# Mutations in a minibinder against a Rieske domain-containing protein

The target is a Rieske domain-containing protein from the Bacteroidota/Chlorobiota group.

Target sequence: MTRDEFLKVLGLGAVATASMFCFGGCSSDSPAAPQNVDFTIDISQSSYATLQNIGGFIIKDGVIIAHIESGEYIALSAACTHEGTIINYNSGQNLFVCPAHGSEFNTDGTVAKNPANKSLTKYNVTVTGNSIRVYS

Starting binder sequence: DREELEELEKRKELIEEAMYNYYDNQYPFFEGGDDDDDADEEEFMRIMRQYRRLYIRIERKIAALQ

Modelled complex:
Amino acid sequence: MTRDEFLKVLGLGAVATASMFCFGGCSSDSPAAPQNVDFTIDISQSSYATLQNIGGFIIKDGVIIAHIESGEYIALSAACTHEGTIINYNSGQNLFVCPAHGSEFNTDGTVAKNPANKSLTKYNVTVTGNSIRVYS
Amino acid sequence: DREELEELEKRKELIEEAMYNYYDNQYPFFEGGDDDDDADEEEFMRIMRQYRRLYIRIERKIAALQ
């Protein structure tokens, strides 16, 4: 597959999913952090195996789950509180980074760097063996 | 102006890094399981499209400053 074909494949879904996102016109603050969250993942499955490594993260159901530098697992709302861009975990800095304008969040969800000025939602995490339960 | 262009180039790099980092952590996810992968795959494509739209918007702003 060529680079141009890859870009075209990514473009095919953009219009179809626009109605599912909360645009800036939906709220002045952010897309909604998911509410009534309760799911469990098994990190022994290949789909979630990156979480076995410190620095690994996944995004599921609007929640970012990361195996942070302390060795603990944490779960935060994945949408940046500034404009709703999905954040990443940067393991080298132990910070969550929004790529839109460079907002950064601490592992407790508090803002570390502007322009975001509201904390992320932090979800409860219970670890039992290879099972990680994330709930509100 | 030059200051705005430098900021936009920096933001473009941030988006590129985010797409790469997210892809590296999430792509093995699609190795061919048959559980409830359809919803997770849909979320992955949605997020990648969000990053792509942001990248294109920034490229357009950079082009407009030339």

All structures and changes in binding described here are computed predictions, not measurements.

## Around the target's Ile58–Gly62 segment and Asn88

The first mutant combines E43N and I47V, and its predicted binding shows a loss relative to the running best, here the starting design. In the binder's second helix, Glu43 lies against target Lys60 and hydrogen-bonds to the backbone of Asp61 and Gly62. The shorter Asn43 trades these contacts for a hydrogen bond to the backbone of target Ile59. Val47 retains the contact with target Ile86 and adds Ile59. This mutant alone cannot show which mutation is responsible.

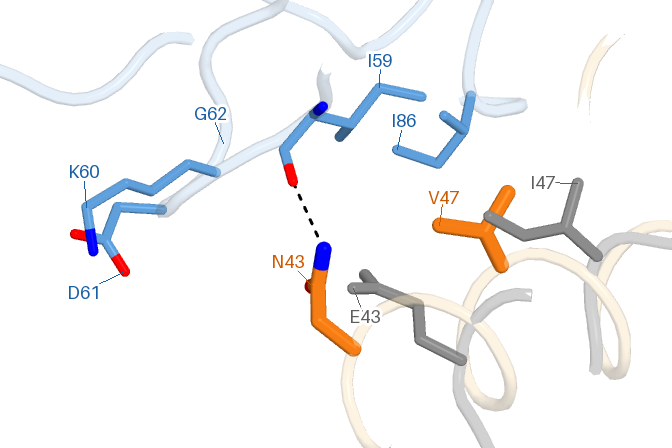
E43N and I47V beside target Ile59, Lys60, Asp61, Gly62 and Ile86, with old side chains gray, new ones orange and target residues blue. These views use one predicted model apiece and draw its polar contacts as dashes; the text counts only contacts that most of the models share.

The computed outcome of Q26S for engagement of the target is no appreciable change. Gln26, in the binder's first helix, rests on target Ile58 and hydrogen-bonds to the Ile59 backbone, whereas serine makes no lasting contact. The glutamine's interactions therefore seem dispensable, although a new contact between binder Tyr22 and target Phe57 may compensate. The starting design remains the running best.

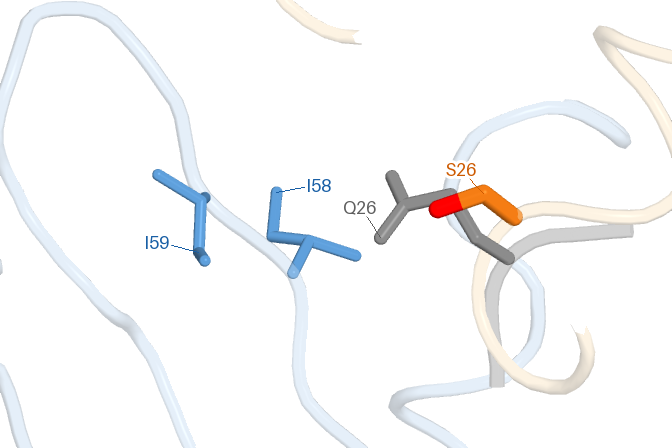
Q26S beside target Ile58 and Ile59.

In the prediction, A18T with R46I appears to be neutral and is not kept. In the first helix, Thr18 preserves alanine's contact with target Pro99, leans on Asn88 and hydrogen-bonds to it through the binder backbone. Binder Asn21 meanwhile loses its own bond to Asn88, so the changes may cancel. Position 46, in the second helix, has no stable partner with either side chain.

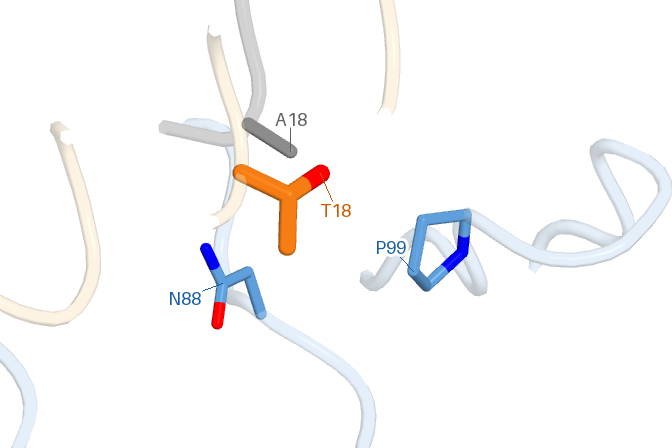
A18T beside target Asn88 and Pro99.

Relative to the running best, Y51W is expected to bind about the same, so the starting design stands. Tyr51 of the second helix touches target Thr85, Ile86 and Pro99 and hydrogen-bonds to Asn88 and the Ile86 backbone. Tryptophan keeps the Ile86 and Pro99 interactions, leaves Thr85, and meets Asn88 without a hydrogen bond. The binder shifts on the target, and the site apparently accepts either aromatic ring.

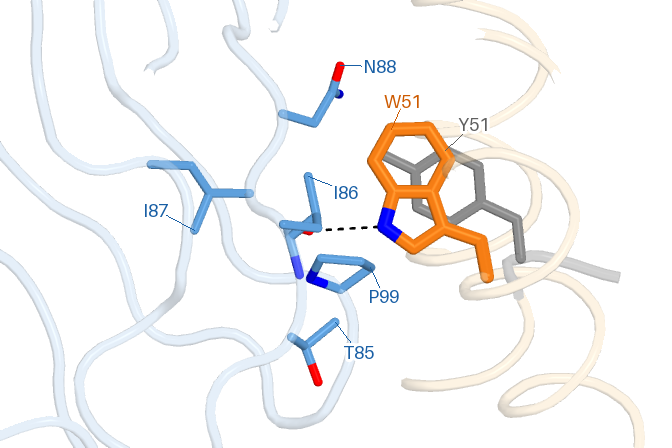
Y51W among target Thr85, Ile86, Ile87, Asn88 and Pro99.

With E43D, the binder is predicted to grip the target worse. Aspartate keeps the negative charge near target Asp61 but loses the contact with Lys60 and the hydrogen bonds to the Asp61 and Gly62 backbone. Being one methylene shorter, it probably bears the repulsion without reaching the partners that offset it. New contacts from binder Asp37 and Asp40, to target Ser47 and Tyr48 respectively, do not make up the difference.

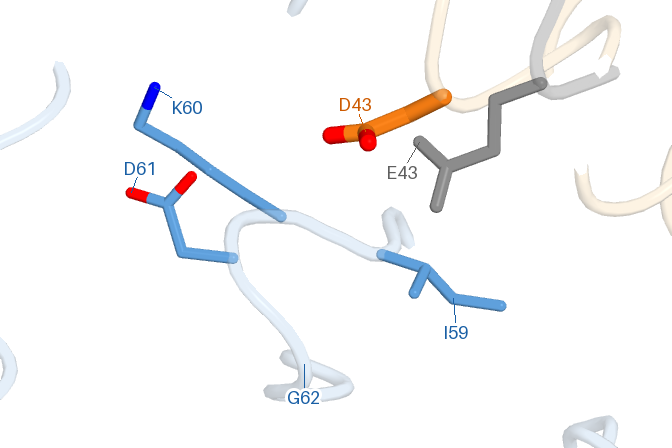
E43D beside target Ile59, Lys60, Asp61 and Gly62.

N21Q, compared with the running best, produces much looser modelled binding. Asn21 of the first helix sits against target Phe57 and hydrogen-bonds to Asn88 and the Tyr89 backbone, while glutamine only grazes these residues. The amide group is the same, so the extra length probably moves it out of a closely fitting site. Binder Gln26 also loses its contacts, and Glu43 its bond to target Gly62.

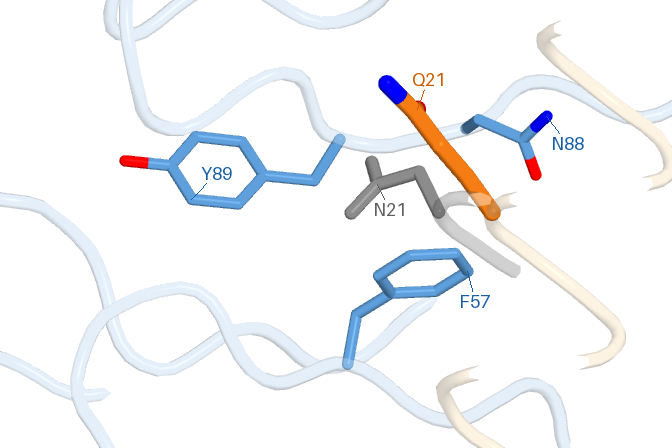
N21Q beside target Phe57, Asn88 and Tyr89.

## The target's Pro99, Phe57 and Ile59, and the binder loop

For the mutant carrying L14I and R53K, predicted binding falls below that of the running best. Binder position 14, in the first helix, touches target Pro99 with either side chain. In the second helix, Lys53 reaches target Ser28, where arginine has no regular partner, and elsewhere binder Glu17 gains a salt bridge to target Arg3. These contacts do not explain the loss.

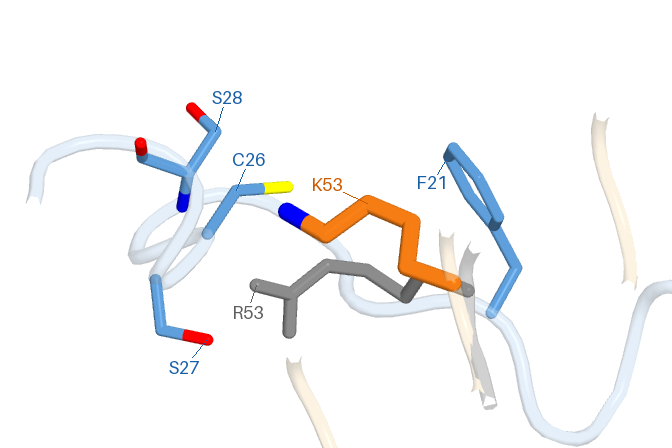
R53K near target Phe21, Cys26, Ser27 and Ser28, with the old binder laid onto the new pose.

The predicted outcome of Y22L is an improvement, and this mutant becomes the running best. Tyr22 of the first helix contacts target Ile59, whereas leucine lies against both Ile59 and Phe57. A compact aliphatic side chain may fit this hydrophobic patch better than a bulky phenol. Touching Phe57 is probably not the whole reason, since Tyr22 does so in several earlier mutants that bring no gain.

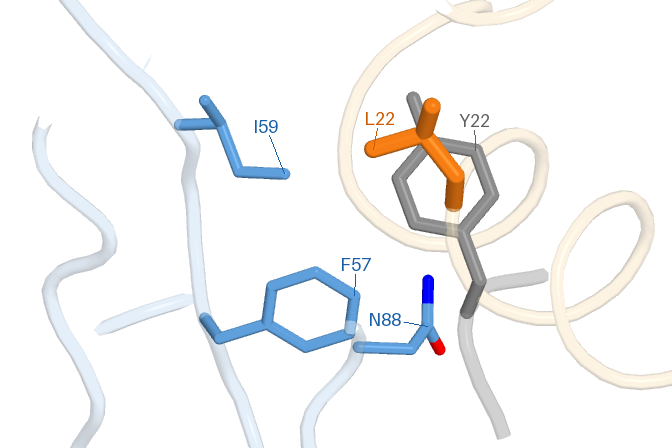
Y22L beside target Phe57, Ile59 and Asn88.

As modelled, I15M with F29V appears to leave binding unchanged, and neither is kept. Met15 in the first helix meets target Pro99 as isoleucine does. Loop position 29 has no persistent contact in either the running best or the mutant. Binder Leu22 loses touch with target Ile59 at no evident cost.

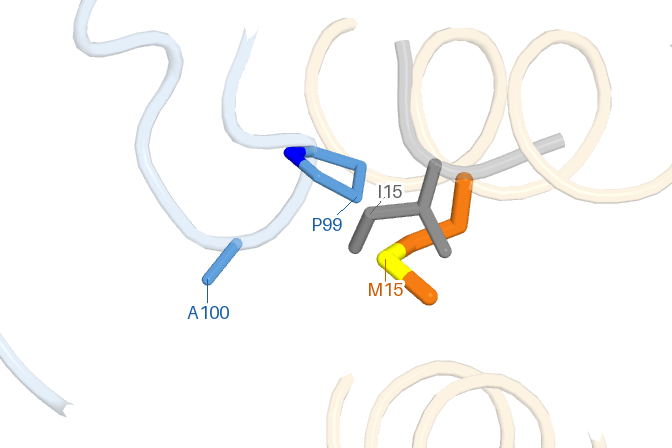
I15M beside target Pro99 and Ala100.

Relative to the running best, I47V is predicted to bind about the same and is not adopted. Binder Ile47 now spans target Ile59 and Ile86, and the smaller valine holds only Ile86. This tolerance points to E43N as the likelier cause of the first mutant's loss, although the background now includes Leu22.

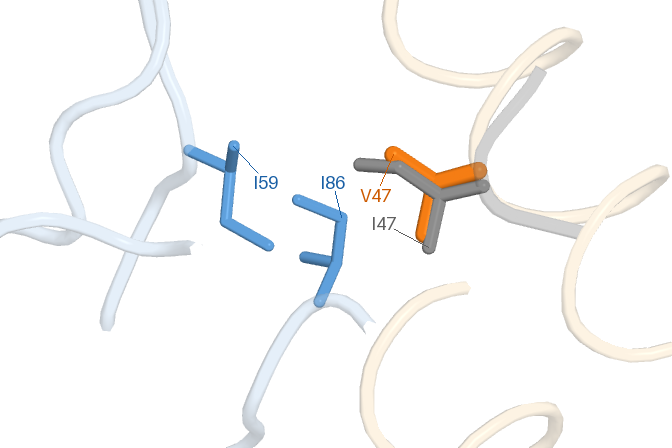
I47V beside target Ile59 and Ile86.

With F29A, the binder's computed grip on the target is about the same. Phe29 makes no sustained contact, while Ala29 settles against target Ser47 and hydrogen-bonds to it through the binder backbone. This loop interaction seems to add little, and the running best is unchanged.

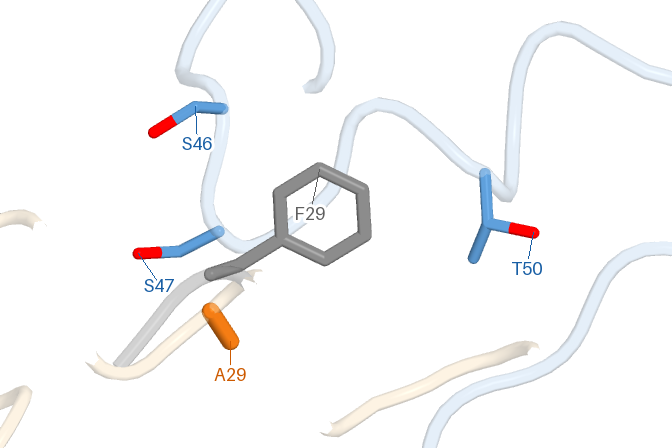
F29A beside target Ser46, Ser47 and Thr50.

## The target's N-terminal region and Gly84–Ile86 loop

E17D with Y51W produces tighter predicted binding than the running best, and both are carried forward. In the first helix, Asp17 forms a salt bridge with target Arg3 that Glu17 lacks. Trp51 keeps tyrosine's contacts with target Ile86 and Pro99, including the bond to the Ile86 backbone, but leaves Thr85. Binder Leu14 and Glu16 gain contacts with target Val97 and Leu7, while binder Ala18 and Met48 lose theirs with Pro99 and Leu10. The earlier neutrality of Y51W hints at a role for Asp17, but neither mutation is isolated on this background.

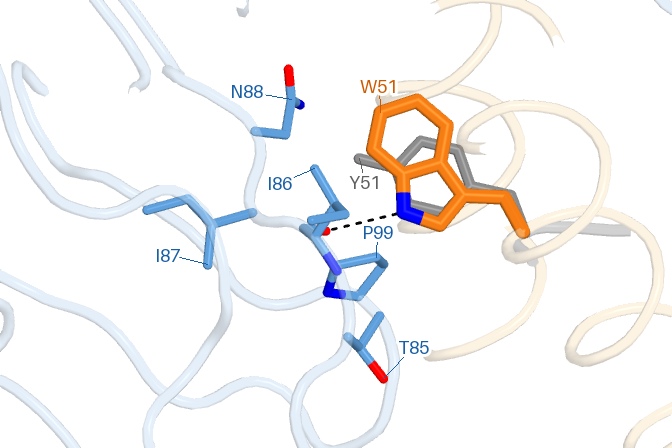
Y51W among target Thr85, Ile86, Ile87, Asn88 and Pro99.

The modelled outcome of R52F with I56V, both in the second helix, is no change, and the pair is set aside. Arg52 hydrogen-bonds to the backbone of target Leu10, whereas phenylalanine spreads across Leu10, Gly13, Ala14, Thr17 and Phe23. Val56 also reaches target Ala14, where isoleucine has no firm contact. The added nonpolar contact may merely replace the lost hydrogen bond.

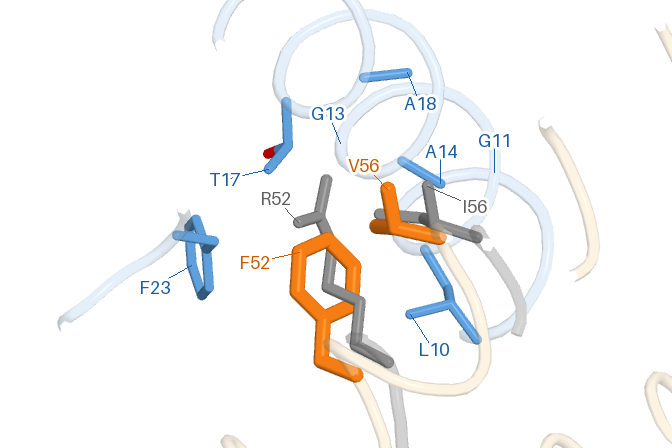
R52F and I56V near target Leu10, Gly13, Ala14, Thr17 and Phe23.

In the prediction, A18Q with Q50K appears to compromise binding severely. Gln50 of the second helix rests on target Thr85 and hydrogen-bonds to the Gly84 and Ile86 backbone, but lysine only touches Ser30 and Ile86. Gln18 keeps alanine's contact with target Asn88 and adds a hydrogen bond. The binder shifts, its Leu14 leaving target Val97 and Pro99 and its Asn21 leaving Phe57. Lysine cannot both donate and accept hydrogen bonds as an amide does, and Gln18 may crowd the interface, so either mutation could be responsible.

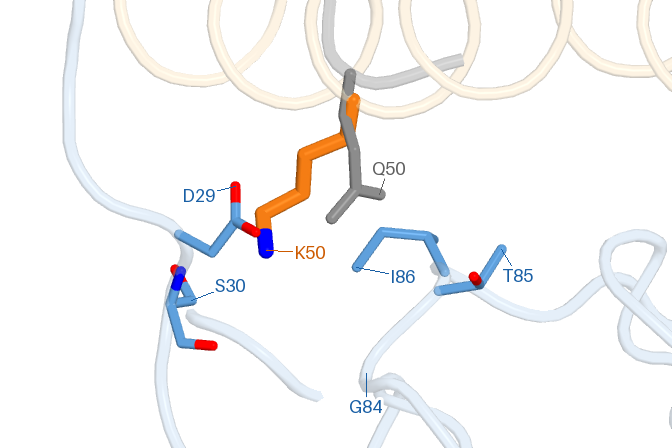
Q50K near target Asp29, Ser30, Gly84, Thr85 and Ile86.

Relative to the running best, F29A with R52F is expected to bind about the same and is not retained. Ala29 again meets target Ser47, and Phe52 exchanges arginine's hydrogen bond for contact with target Leu10, Gly11 and Ala14. The binder moves, and its Asp17 loses the salt bridge to target Arg3 as its Tyr20 and Tyr23 gain N-terminal contacts. That bridge thus seems replaceable.

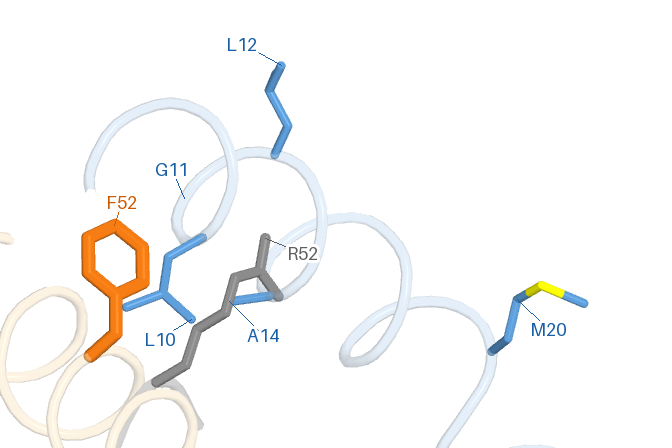
R52F near target Leu10, Gly11, Leu12, Ala14 and Met20.

With D34G and R52F, the predicted grip is about the same, and the running best stands. Loop position 34 has no lasting partner as aspartate or glycine. Phe52 covers target Leu10, Gly13, Ala14 and Thr17 in place of arginine's hydrogen bond, an exchange that brings no net gain in any pairing tried.

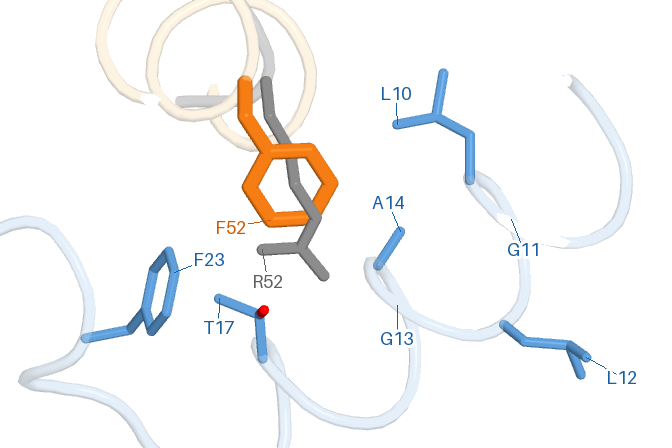
R52F near target Leu10, Gly13, Ala14, Thr17 and Phe23.

## The target's Ile58–Gly62 segment and the interface periphery

Q26F with E43D produces looser computed binding than the running best. Phe26 gives up glutamine's contacts with target Ile58 and Ile59. Asp43 keeps a bond to the backbone of target Asp61 and stays near its like charge, but loses Lys60 and Gly62. Because Q26S loses the same contacts harmlessly and E43D alone is unfavorable, Asp43 is the likelier cause.

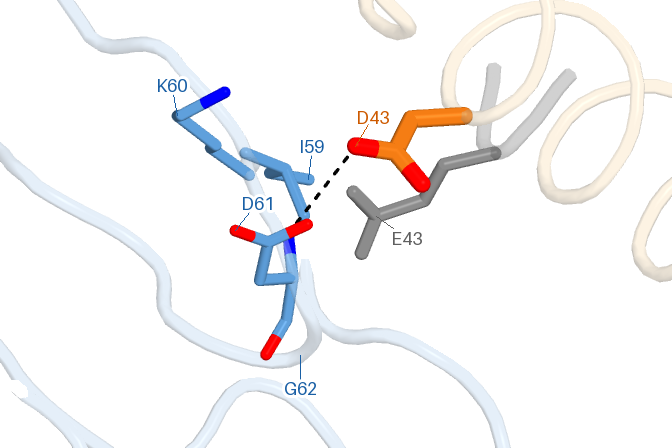
E43D beside target Ile59, Lys60, Asp61 and Gly62.

For the E9Y mutant, predicted binding is at parity with the running best, and the mutation is not kept. Neither glutamate nor tyrosine engages the target consistently from this position early in the first helix, which probably explains the indifference. Elsewhere, binder Met48 loses a contact with target Phe6.

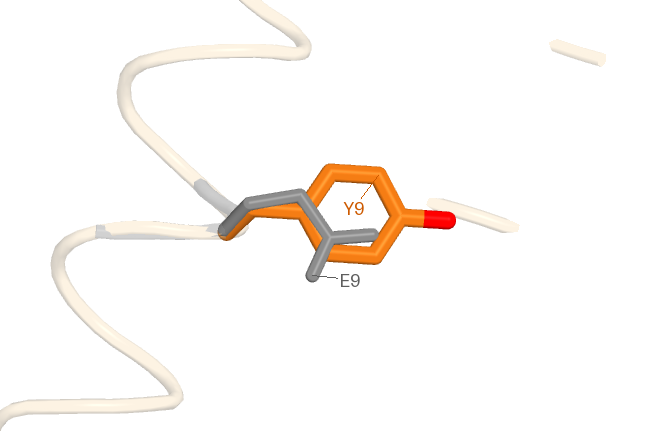
E9Y, with no target residue close enough to be drawn.

## The interface as a whole

The overall best design carries E17D, Y22L and Y51W. It is predicted to bind far better than the starting design, and its interface is modelled with confidence.

Final binder sequence: DREELEELEKRKELIEDAMYNLYDNQYPFFEGGDDDDDADEEEFMRIMRQWRRLYIRIERKIAALQ

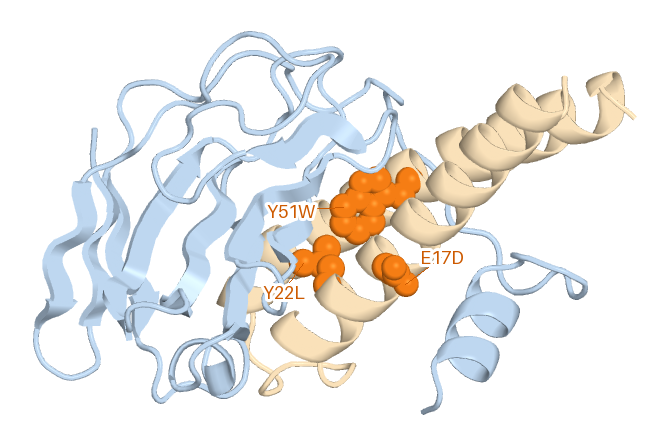
The final complex, with the target pale blue, the binder pale orange and the side chains that differ from the start as orange spheres.

The predictions favor polar side chains of the appropriate length facing the target's backbone. These are asparagine at binder position 21 for target Asn88 and Tyr89, glutamate at 43 for Lys60 through Gly62, and probably glutamine at 50 for Gly84 and Ile86.

Alongside these, they favor hydrophobic cover: leucine at binder position 22 on target Phe57 and Ile59, isoleucine or valine at 47 on Ile86, and nonpolar residues at 14 and 15 on Pro99. Position 51 suits an aromatic hydrogen-bond donor against target Ile86 and Pro99. The best predicted combination pairs tryptophan there with aspartate at 17, facing target Arg3.

The changes to avoid are lengthening binder Asn21, shortening Glu43, and the pairs A18Q with Q50K and L14I with R53K. Extra contacts from binder position 29 or from a phenylalanine at 52 are tolerated, but offer no predicted advantage.